Biochemist: How does this starting design, a 77-residue minibinder, sit on its target, a CopY family transcriptional regulator from Pseudomonadota?

Target: MRGLEDLAPRERQVVECVYRLQEATAAQLQEELKPDLSNSAVRAMLARLETKGILQHRVDGQRYLYSAVAPQAKVRESALKKLVGTFFNNSKASAATALLGMSGELSSKELDDLEAMIAKARKEGR

Starting design: SYKAKVGTLQFAIKALKNPVKEFKAEGFDPEALNEAMKKLEEYEEIVDNSDENSDEDLKNVATGLLRILISLFKMAQ

Predicted complex (target, then binder):
């Protein structure tokens, strides 16, 4: 899941506002944003941000409450960093290497997945 | 050596339990994570009851641990 770097400036402003408010209606977001934004423009941005997986909503009576997906993405990134650091540390006797030496046959897809983990470890570890 | 294999497997089992618990607490795929925890507990029992003649069992545990690691990595992407 990508962060905020690919967003248009107004879309980034919407996401930051939702993050600050934790949950917000389109009306609340329109009030928080610059006064030249119409309700339809705000709703169009919210729809695009939901399609991109950055925002989500829940129904609260006759209105939607929008919130950021970022908390779950943050958990994913934190968990990935811990897994990589634990099993693919820059030690000659990494846990992953030791497990591979003891393991039975893994499929080519499983080996490709492990190679992706190693590539991620190198990018994040140096 | 047998002792080194047991140490490695015990370390890996413990290290995988933490992210499985964290993912469960955050609502990731609860059915898969419950199965992963069940397998980790089963593997722990196998390793704890192992001896020098348990090579095939320890090989199967190592293979299963790598599969759990891959599964967690794919969930985190």
């Amino acid at each position: 899941m990508r962060g905020l770097e690919d967003l248009a400036p107004r879309e980034r402003q919407v996401v930051e506002c939702v993050y600050r408010l934790q949950e917000a209606t389109a009306a609340q977001l329109q009030e928080e944003l610059k006064p030249d934004l119409s309700n339809s423009a705000v709703r169009a941005m919210l729809a695009r941000l939901e399609t991109k997986g950055i925002l989500q909503h829940r129904v609260d009576g006759q209105r939607y409450l929008y919130s950021a997906v970022a908390p779950q993405a943050k958990v994913r990134e934190s968990a990935l960093k811990k897994l990589v650091g634990t099993f693919f540390n820059n030690s000659k006797a990494s846990a992953a290497t030791a497990l591979l030496g003891m393991s039975g046959e893994l499929s080519s897809k499983e080996l490709d997945d492990l190679e992706a983990m190693i590539a991620k470890a190198r990018k994040e570890g140096r | 050596s047998y002792k080194a294999k047991v140490g490695t497997l015990q370390f890996a089992i413990k290290a995988l339990k933490n992210p499985v618990k964290e993912f469960k607490a955050e609502g990731f795929d609860p059915e898969a994570l419950n199965e992963a925890m069940k397998k980790l507990e089963e593997y722990e029992e196998i390793v704890d009851n192992s001896d020098e003649n348990s090579d095939e069992d320890l090989k199967n545990v190592a293979t299963g641990l790598l599969r759990i690691l891959i599964s967690l990595f794919k969930m985190a992407q």

Structural biologist: All structures and binding outcomes here are predicted by computer, not measured. The binder lays its first and third helices across a largely hydrophobic surface that includes the target's Leu80, Leu83, Phe87, Leu99, Met102 and Met117. Binder Glu22, Arg67 and Lys74 add salt bridges to target Lys82, Glu110 and Asp113, respectively.

Biochemist: The first trial puts valine in place of Thr8, leucine in place of Lys59 and phenylalanine in place of Leu72. Thr8 touches target Met102, Lys59 target Ser103 and Gly104, and Leu72 target Leu83. How does binding change?

Structural biologist: Predicted binding erodes. The binder sits differently, with the valine against target Lys82, Leu83, Thr86 and Phe87, the leucine against target Phe87 and Phe88, and the phenylalanine against target Arg76. The added hydrophobic surface may favor a competing arrangement.

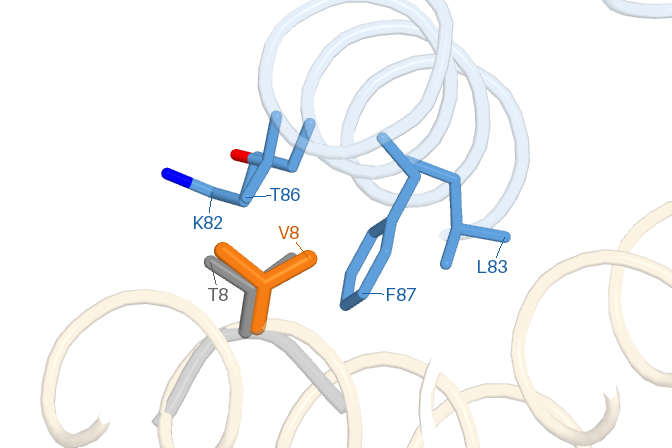
Valine (orange) in place of Thr8 (gray), with target Lys82, Leu83, Thr86 and Phe87 (blue) and the old binder laid onto the new pose. The close-ups each come from a single predicted structure, whose polar contacts are dashed; the text goes by what most predictions agree on, which may be fewer bonds.

Biochemist: Third-helix Phe73 rests on target Leu80, Ala116 and Met117. True or false: glutamate in place of Phe73 would cost some binding.

Structural biologist: True, binding is predicted to fall. The binder shifts, and the glutamate forms a salt bridge with target Arg76. A charge probably suits the original nonpolar patch poorly.

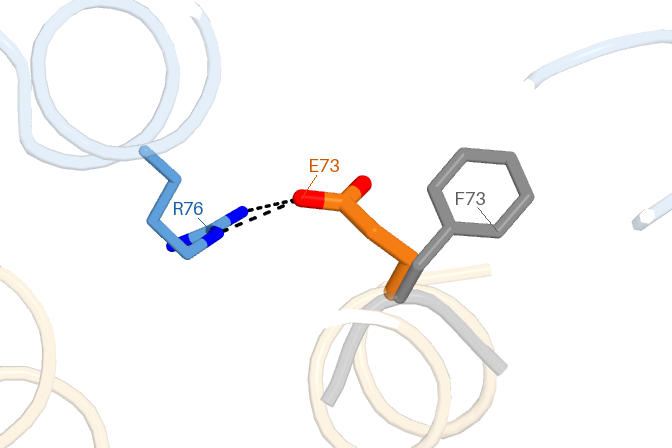
Glutamate in place of Phe73, overlaid, with target Arg76.

Biochemist: Ala62, on the same helix, lies against target Met102 and Ser103. Will the target be bound less tightly with arginine in place of Ala62?

Structural biologist: Yes, less tightly in the model. Arginine hydrogen-bonds to the target backbone at Leu99, Leu100 and Met102, but the binder's first helix loses contacts, including the Glu22 salt bridge. Making room for a long side chain may disturb the fit elsewhere.

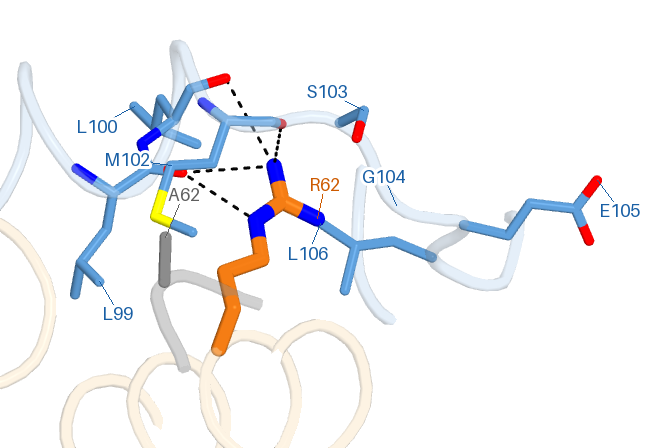
Arginine in place of Ala62, with target Leu99, Leu100, Met102 and Ser103.

Biochemist: Thr63 hydrogen-bonds to the backbone of target Gly104, Ile70 touches target Glu110, Asp113 and Leu114, and Phe73 covers its nonpolar patch. Is binding lost with tyrosine in place of Thr63, asparagine in place of Ile70 and methionine in place of Phe73?

Structural biologist: Yes, predicted binding declines. On the target, the tyrosine meets Leu106 and hydrogen-bonds to Glu110, the asparagine meets Met117, and the methionine reaches Leu80, Leu83, Phe88 and Met117. These contacts may not repay the lost isoleucine and ring packing, though the effects are inseparable.

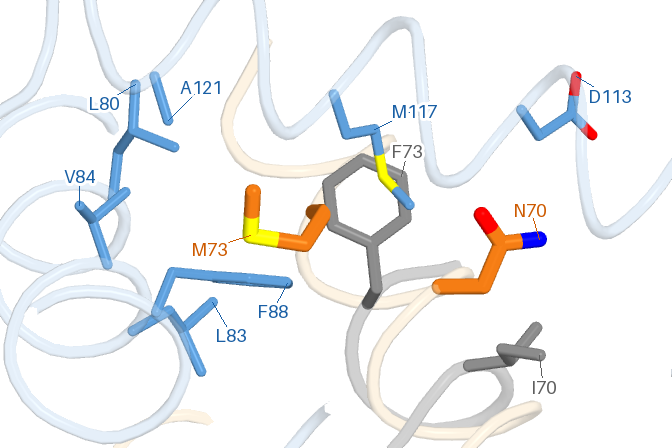
Methionine in place of Phe73 and asparagine in place of Ile70, with target Leu80, Leu83, Phe88 and Met117.

Biochemist: Take serine in place of Leu16, leucine in place of Ala62 and valine in place of Met75. Leu16 rests on target Phe87, Ala62 adjoins target Met102, and Met75 grazes target Arg76. Stronger binder, weaker binder or no change?

Structural biologist: A far weaker binder, by prediction, with no reliable placement on the target. Lost hydrophobic cover at binder position 16 or crowding at 62 could contribute.

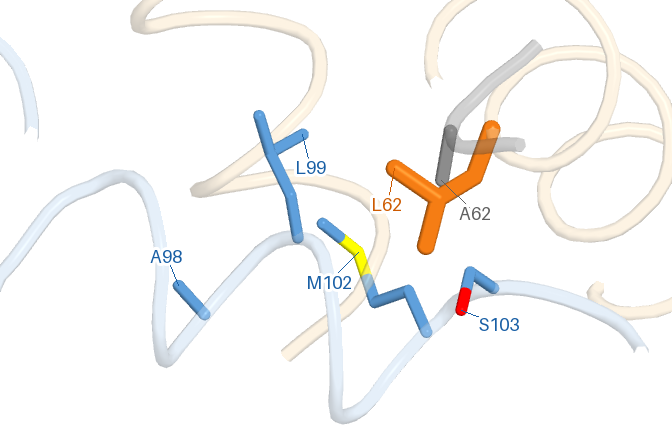
Leucine in place of Ala62, laid onto the earlier pose, with target Leu99, Met102 and Ser103.

Biochemist: Phe23 touches target Ala79, Ala62 target Met102, and Phe73 target Leu80. With histidine in place of Phe23, lysine in place of Ala62 and tyrosine in place of Phe73, would the binder lose grip?

Structural biologist: Yes, its modelled grip loosens greatly, and no convincing complex emerges. Every larger residue tried at binder position 62 accompanies a decline, suggesting limited room, but this trial cannot single out a cause.

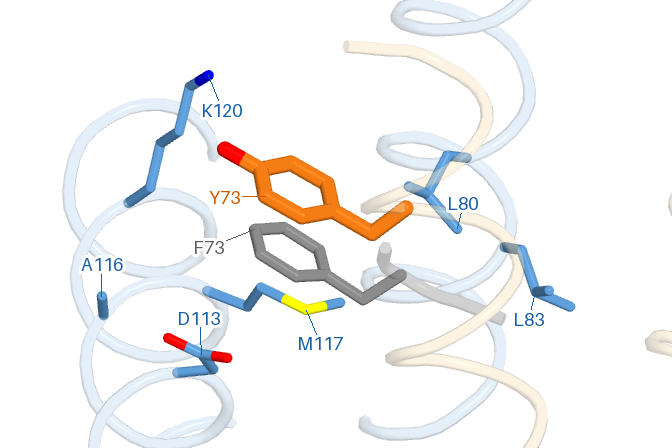
Tyrosine in place of Phe73, with target Leu80, Ala116 and Met117.

Biochemist: Glu26, at the end of the first helix, touches target Val75. Briefly, what does leucine in place of Glu26 do to binding?

Structural biologist: It boosts predicted binding, and this variant succeeds the starting design as the running best. Leucine nestles against target Leu4, Tyr19 and Val75 and makes a backbone hydrogen bond to target Gln72. Binder Asn18 and Lys21 also reach target Glu5. A nonpolar side chain probably suits this cluster, bringing the target's N-terminal region into the interface.

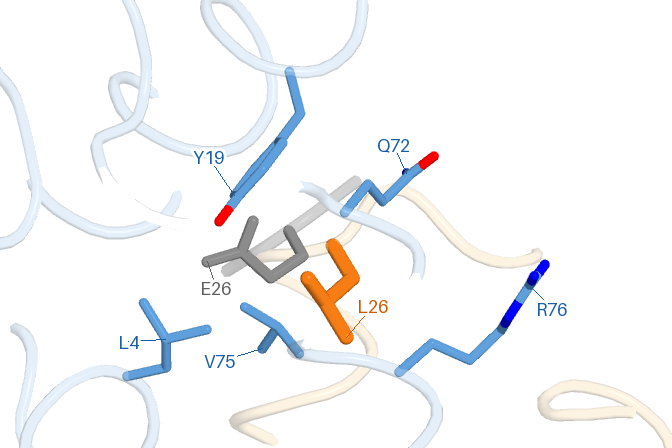
Leucine in place of Glu26, overlaid, with target Leu4, Tyr19, Gln72 and Val75.

Biochemist: With Leu26 carried forward, Lys59 still lies against the target's loop at Ser103 and Gly104. True or false: leucine in place of Lys59, alone, would cost binding.

Structural biologist: True, the predicted loss is large, and the binder's position becomes uncertain. A flexible, charged side chain may suit this polar loop better than a greasy one.

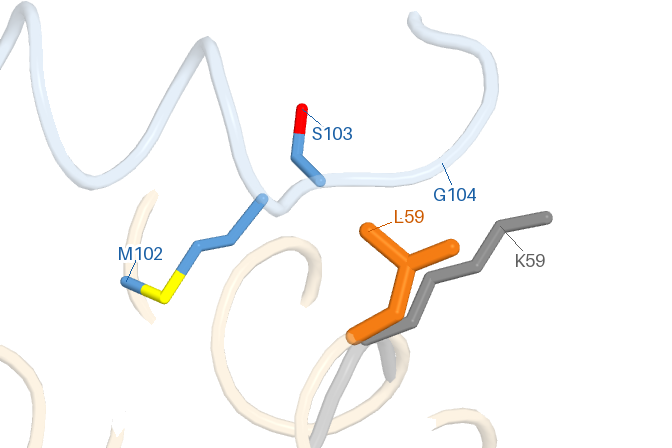
Leucine in place of Lys59, laid onto the earlier pose, with target Met102, Ser103 and Gly104.

Biochemist: Third-helix Leu72 leans on target Leu83. Will the target be held less tightly with asparagine in place of Leu72?

Structural biologist: Yes, far less tightly in the prediction. The binder repositions, and the asparagine finds no lasting partner. Its polar amide presumably cannot supply leucine's hydrophobic fit.

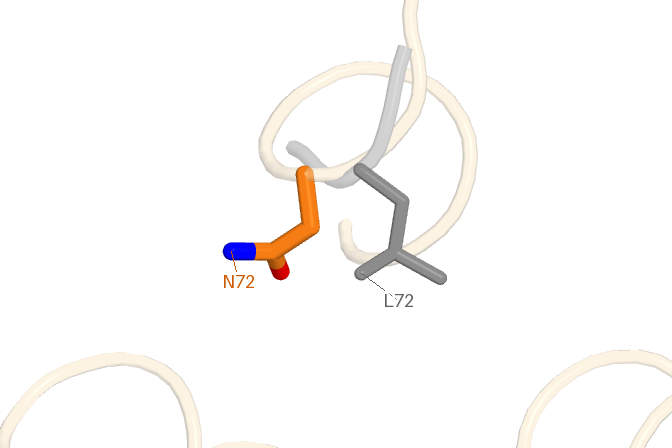
Asparagine in place of Leu72, with the old binder laid onto the new pose.

Biochemist: Next come aspartate in place of Lys59, glutamate in place of Leu69 and threonine in place of Ile70. Lys59 borders the target loop, Leu69 sits among target Leu83, Phe87, Phe88 and Met117, and Ile70 reaches target Leu114. Is binding lost?

Structural biologist: Yes, computed binding drops steeply, leaving no trustworthy pose. Putting a carboxylate in Leu69's oily surroundings is a plausible cause, although the other replacements may share the blame.

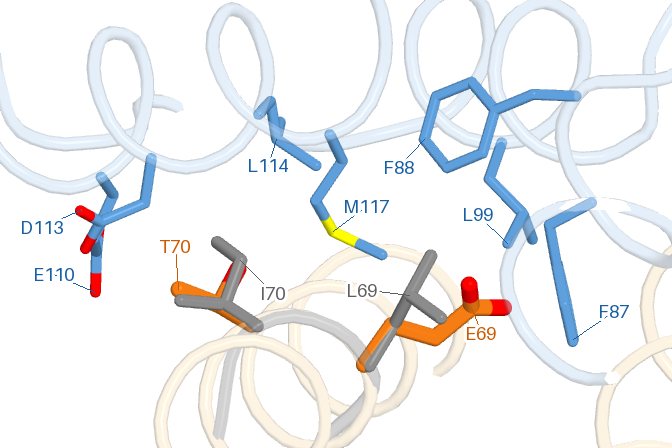
Glutamate in place of Leu69 and threonine in place of Ile70, laid onto the earlier pose, with target Phe87, Phe88, Leu114 and Met117.

Biochemist: Now valine in place of Ile70, which touches target Glu110, Asp113 and Leu114. Which bin: stronger, weaker or no change?

Structural biologist: Essentially no predicted change, so the running best keeps isoleucine. Valine lets go of target Glu110 but retains Asp113 and Leu114, while binder Leu26 picks up target Arg76. A smaller branched hydrophobe apparently suffices.

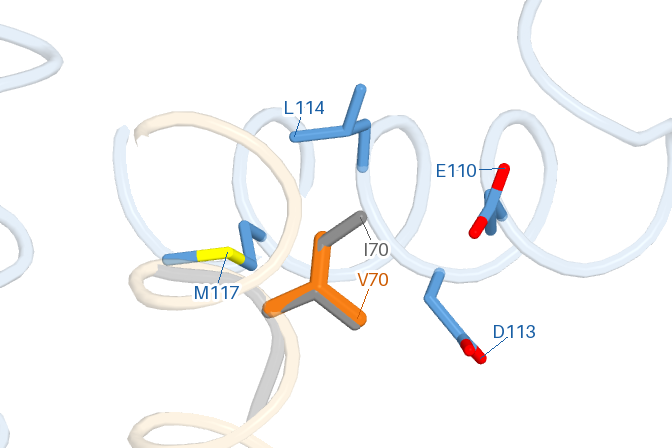
Valine in place of Ile70, with target Glu110, Asp113 and Leu114.

Biochemist: Leu26 occupies the cluster around target Tyr19, while Phe73 and Ala76 both touch target Leu80. How does binding respond to aspartate in place of Leu26, lysine in place of Phe73 and tyrosine in place of Ala76?

Structural biologist: It erodes severely in the model. The binder lies differently, neither new charge keeps a consistent contact, and the tyrosine meets target Arg76. Charging two hydrophobic anchors probably undermines the original fit.

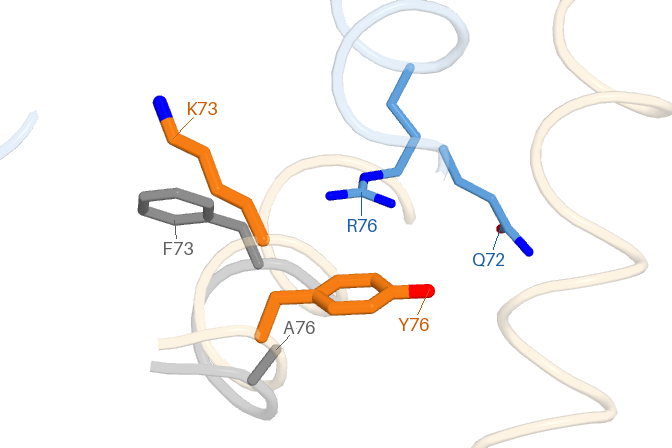
Lysine in place of Phe73 and tyrosine in place of Ala76, overlaid, with target Gln72 and Arg76.

Biochemist: Leu9 touches target Met102, Lys21 target Glu5 and Arg12, and Leu66 target Leu99 and Leu100. True or false: proline in place of Leu9, tyrosine in place of Lys21 and phenylalanine in place of Leu66 would cost binding.

Structural biologist: True, a large loss is expected. The phenylalanine adds target Leu106 and Leu114, but the tyrosine only brushes target Arg12. Although the proline still meets target Met102, binder Lys5 and Thr8 no longer do, perhaps because proline distorts the first helix.

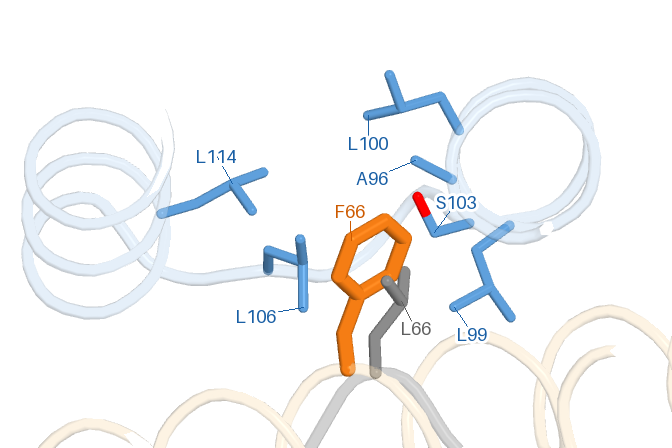
Phenylalanine in place of Leu66, with target Leu99, Leu100, Leu106 and Leu114.

Biochemist: Lys59 and Thr63 engage the target loop at Gly104, and Ala76 touches target Leu80. Will binding be less tight with methionine in place of Lys59, isoleucine in place of Thr63 and arginine in place of Ala76?

Structural biologist: Yes, much less tight, as modelled. In a changed pose, the methionine meets target Phe87 and Phe88, and the isoleucine target Phe88, Ala98, Leu99 and Met102. The arginine approaches the like-charged target Arg76. Repulsion and the loss of polar partners for the loop may both matter.

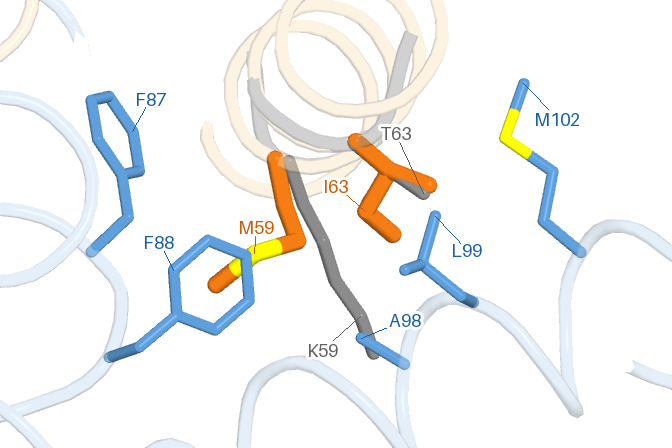
Isoleucine in place of Thr63 and methionine in place of Lys59, overlaid, with target Phe87, Phe88, Leu99 and Met102.

Biochemist: Lys5 touches target Met102, Pro19 target Leu83, and Phe73 target Leu80, Val84, Ala116 and Met117. Would a variant with glutamine in place of Lys5, alanine in place of Pro19 and tyrosine in place of Phe73 lose grip?

Structural biologist: No, its predicted grip tightens greatly, and all three enter the running best. Glutamine and tyrosine keep their predecessors' partners, while alanine only skims target Leu83. Elsewhere, binder Ala25 gains target Val15, and binder Leu26 gains packing and a backbone hydrogen bond with target Arg76. Removing proline may let the first helix settle better, but no single replacement can take the credit.

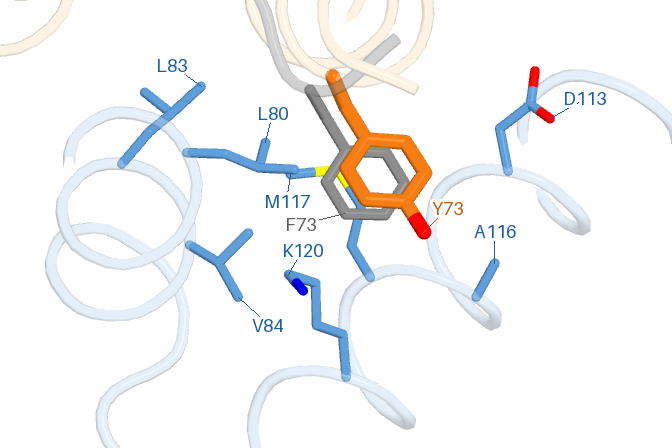
Tyrosine in place of Phe73, with target Leu80, Val84, Ala116 and Met117.

Biochemist: Ile70 still rests on target Glu110, Asp113 and Leu114. Is binding lost with glutamate in place of Ile70?

Structural biologist: Yes, predicted binding falls sharply. Glutamate still touches target Asp113 and Leu114, but brings its negative charge close to that aspartate, and binder Leu72 loses target Leu83. Since valine is tolerated here, repulsion and lost hydrophobic character are likely reasons.

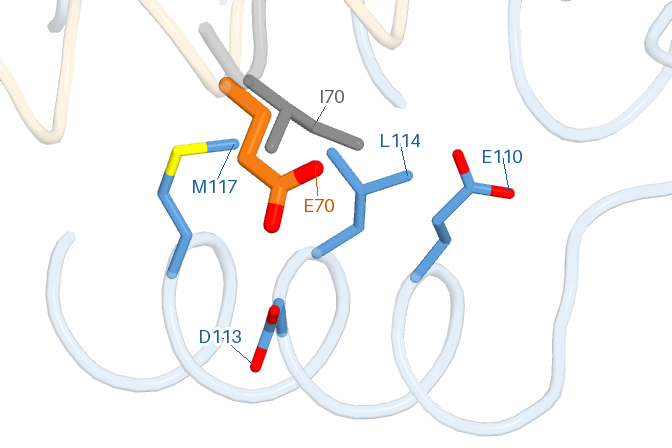
Glutamate in place of Ile70, with target Glu110, Asp113 and Leu114.

Biochemist: First-helix Ala25 sits against target Leu4, Arg12 and Val15. How would you sort leucine in place of Ala25: stronger, weaker or unchanged?

Structural biologist: Much weaker, by prediction. Leucine keeps those partners and adds target Glu16, yet binder Asn18 and Lys21 lose target Glu5, and Lys21 also loses target Arg12. The extra bulk may prop the helix away.

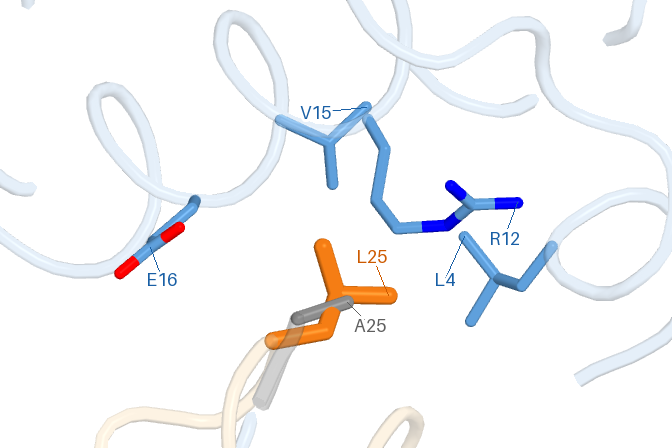
Leucine in place of Ala25, with target Leu4, Arg12, Val15 and Glu16.

Biochemist: Lys59 borders the target loop, Leu69 covers the patch around target Phe87, and Lys74 forms a salt bridge with target Asp113. What happens to binding with tyrosine in place of Lys59, isoleucine in place of Leu69 and aspartate in place of Lys74?

Structural biologist: Computed binding erodes badly. The tyrosine turns to target Met102, the isoleucine misses target Leu83, and the aspartate faces target Asp113. Trading attraction for repulsion probably hurts, though its share is not isolated.

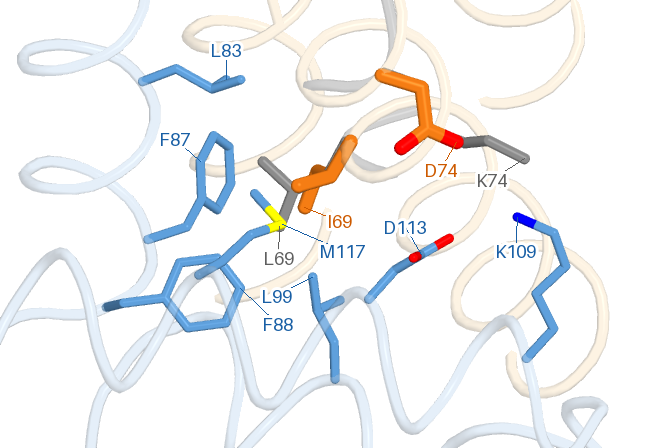
Isoleucine in place of Leu69 and aspartate in place of Lys74, with target Leu83, Phe87, Lys109 and Asp113.

Biochemist: Which design is best overall?

Structural biologist: The one with glutamine in place of Lys5, alanine in place of Pro19, leucine in place of Glu26 and tyrosine in place of Phe73. It is predicted to bind far better than the start, with a confidently modelled interface.

Final design: SYKAQVGTLQFAIKALKNAVKEFKALGFDPEALNEAMKKLEEYEEIVDNSDENSDEDLKNVATGLLRILISLYKMAQ

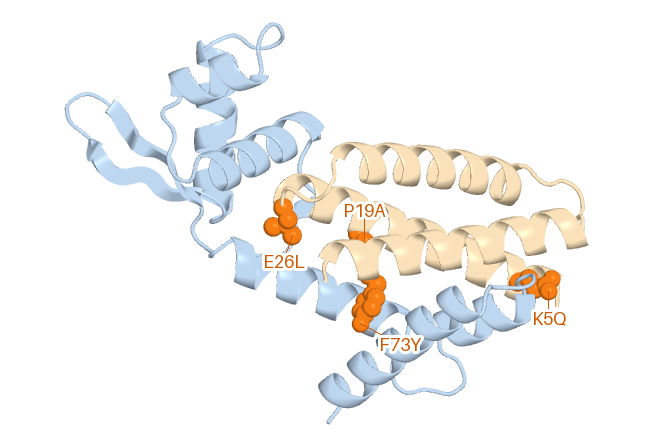
The whole final complex, with the target pale blue, the binder pale orange and side chains that differ from the start as orange spheres.

Biochemist: So what does this target want from a binder?

Structural biologist: The predictions favor a hydrophobic face across two helices. On the binder's third helix, that means leucines at 66, 69 and 72, isoleucine or valine at 70, and an aromatic ring at 73. On its first, Leu9, Phe11 and Leu16 cover the target around Met102, Ala95 and Phe87, and leucine at binder position 26 extends the interface to target Leu4 and Tyr19. The binder's Gln5, Ala19 and Tyr73 are supported only as a set.

Around that face, the predictions favor keeping binder positions 25 and 62 small, Lys59 and Thr63 beside the target loop, and positive charges at binder positions 67 and 74 opposite target Glu110 and Asp113. They disfavor leucine at binder position 59, an acid at 70 and asparagine at 72. Charges at the hydrophobic anchors and proline within the first helix also look best avoided, though much of that evidence comes from combined replacements.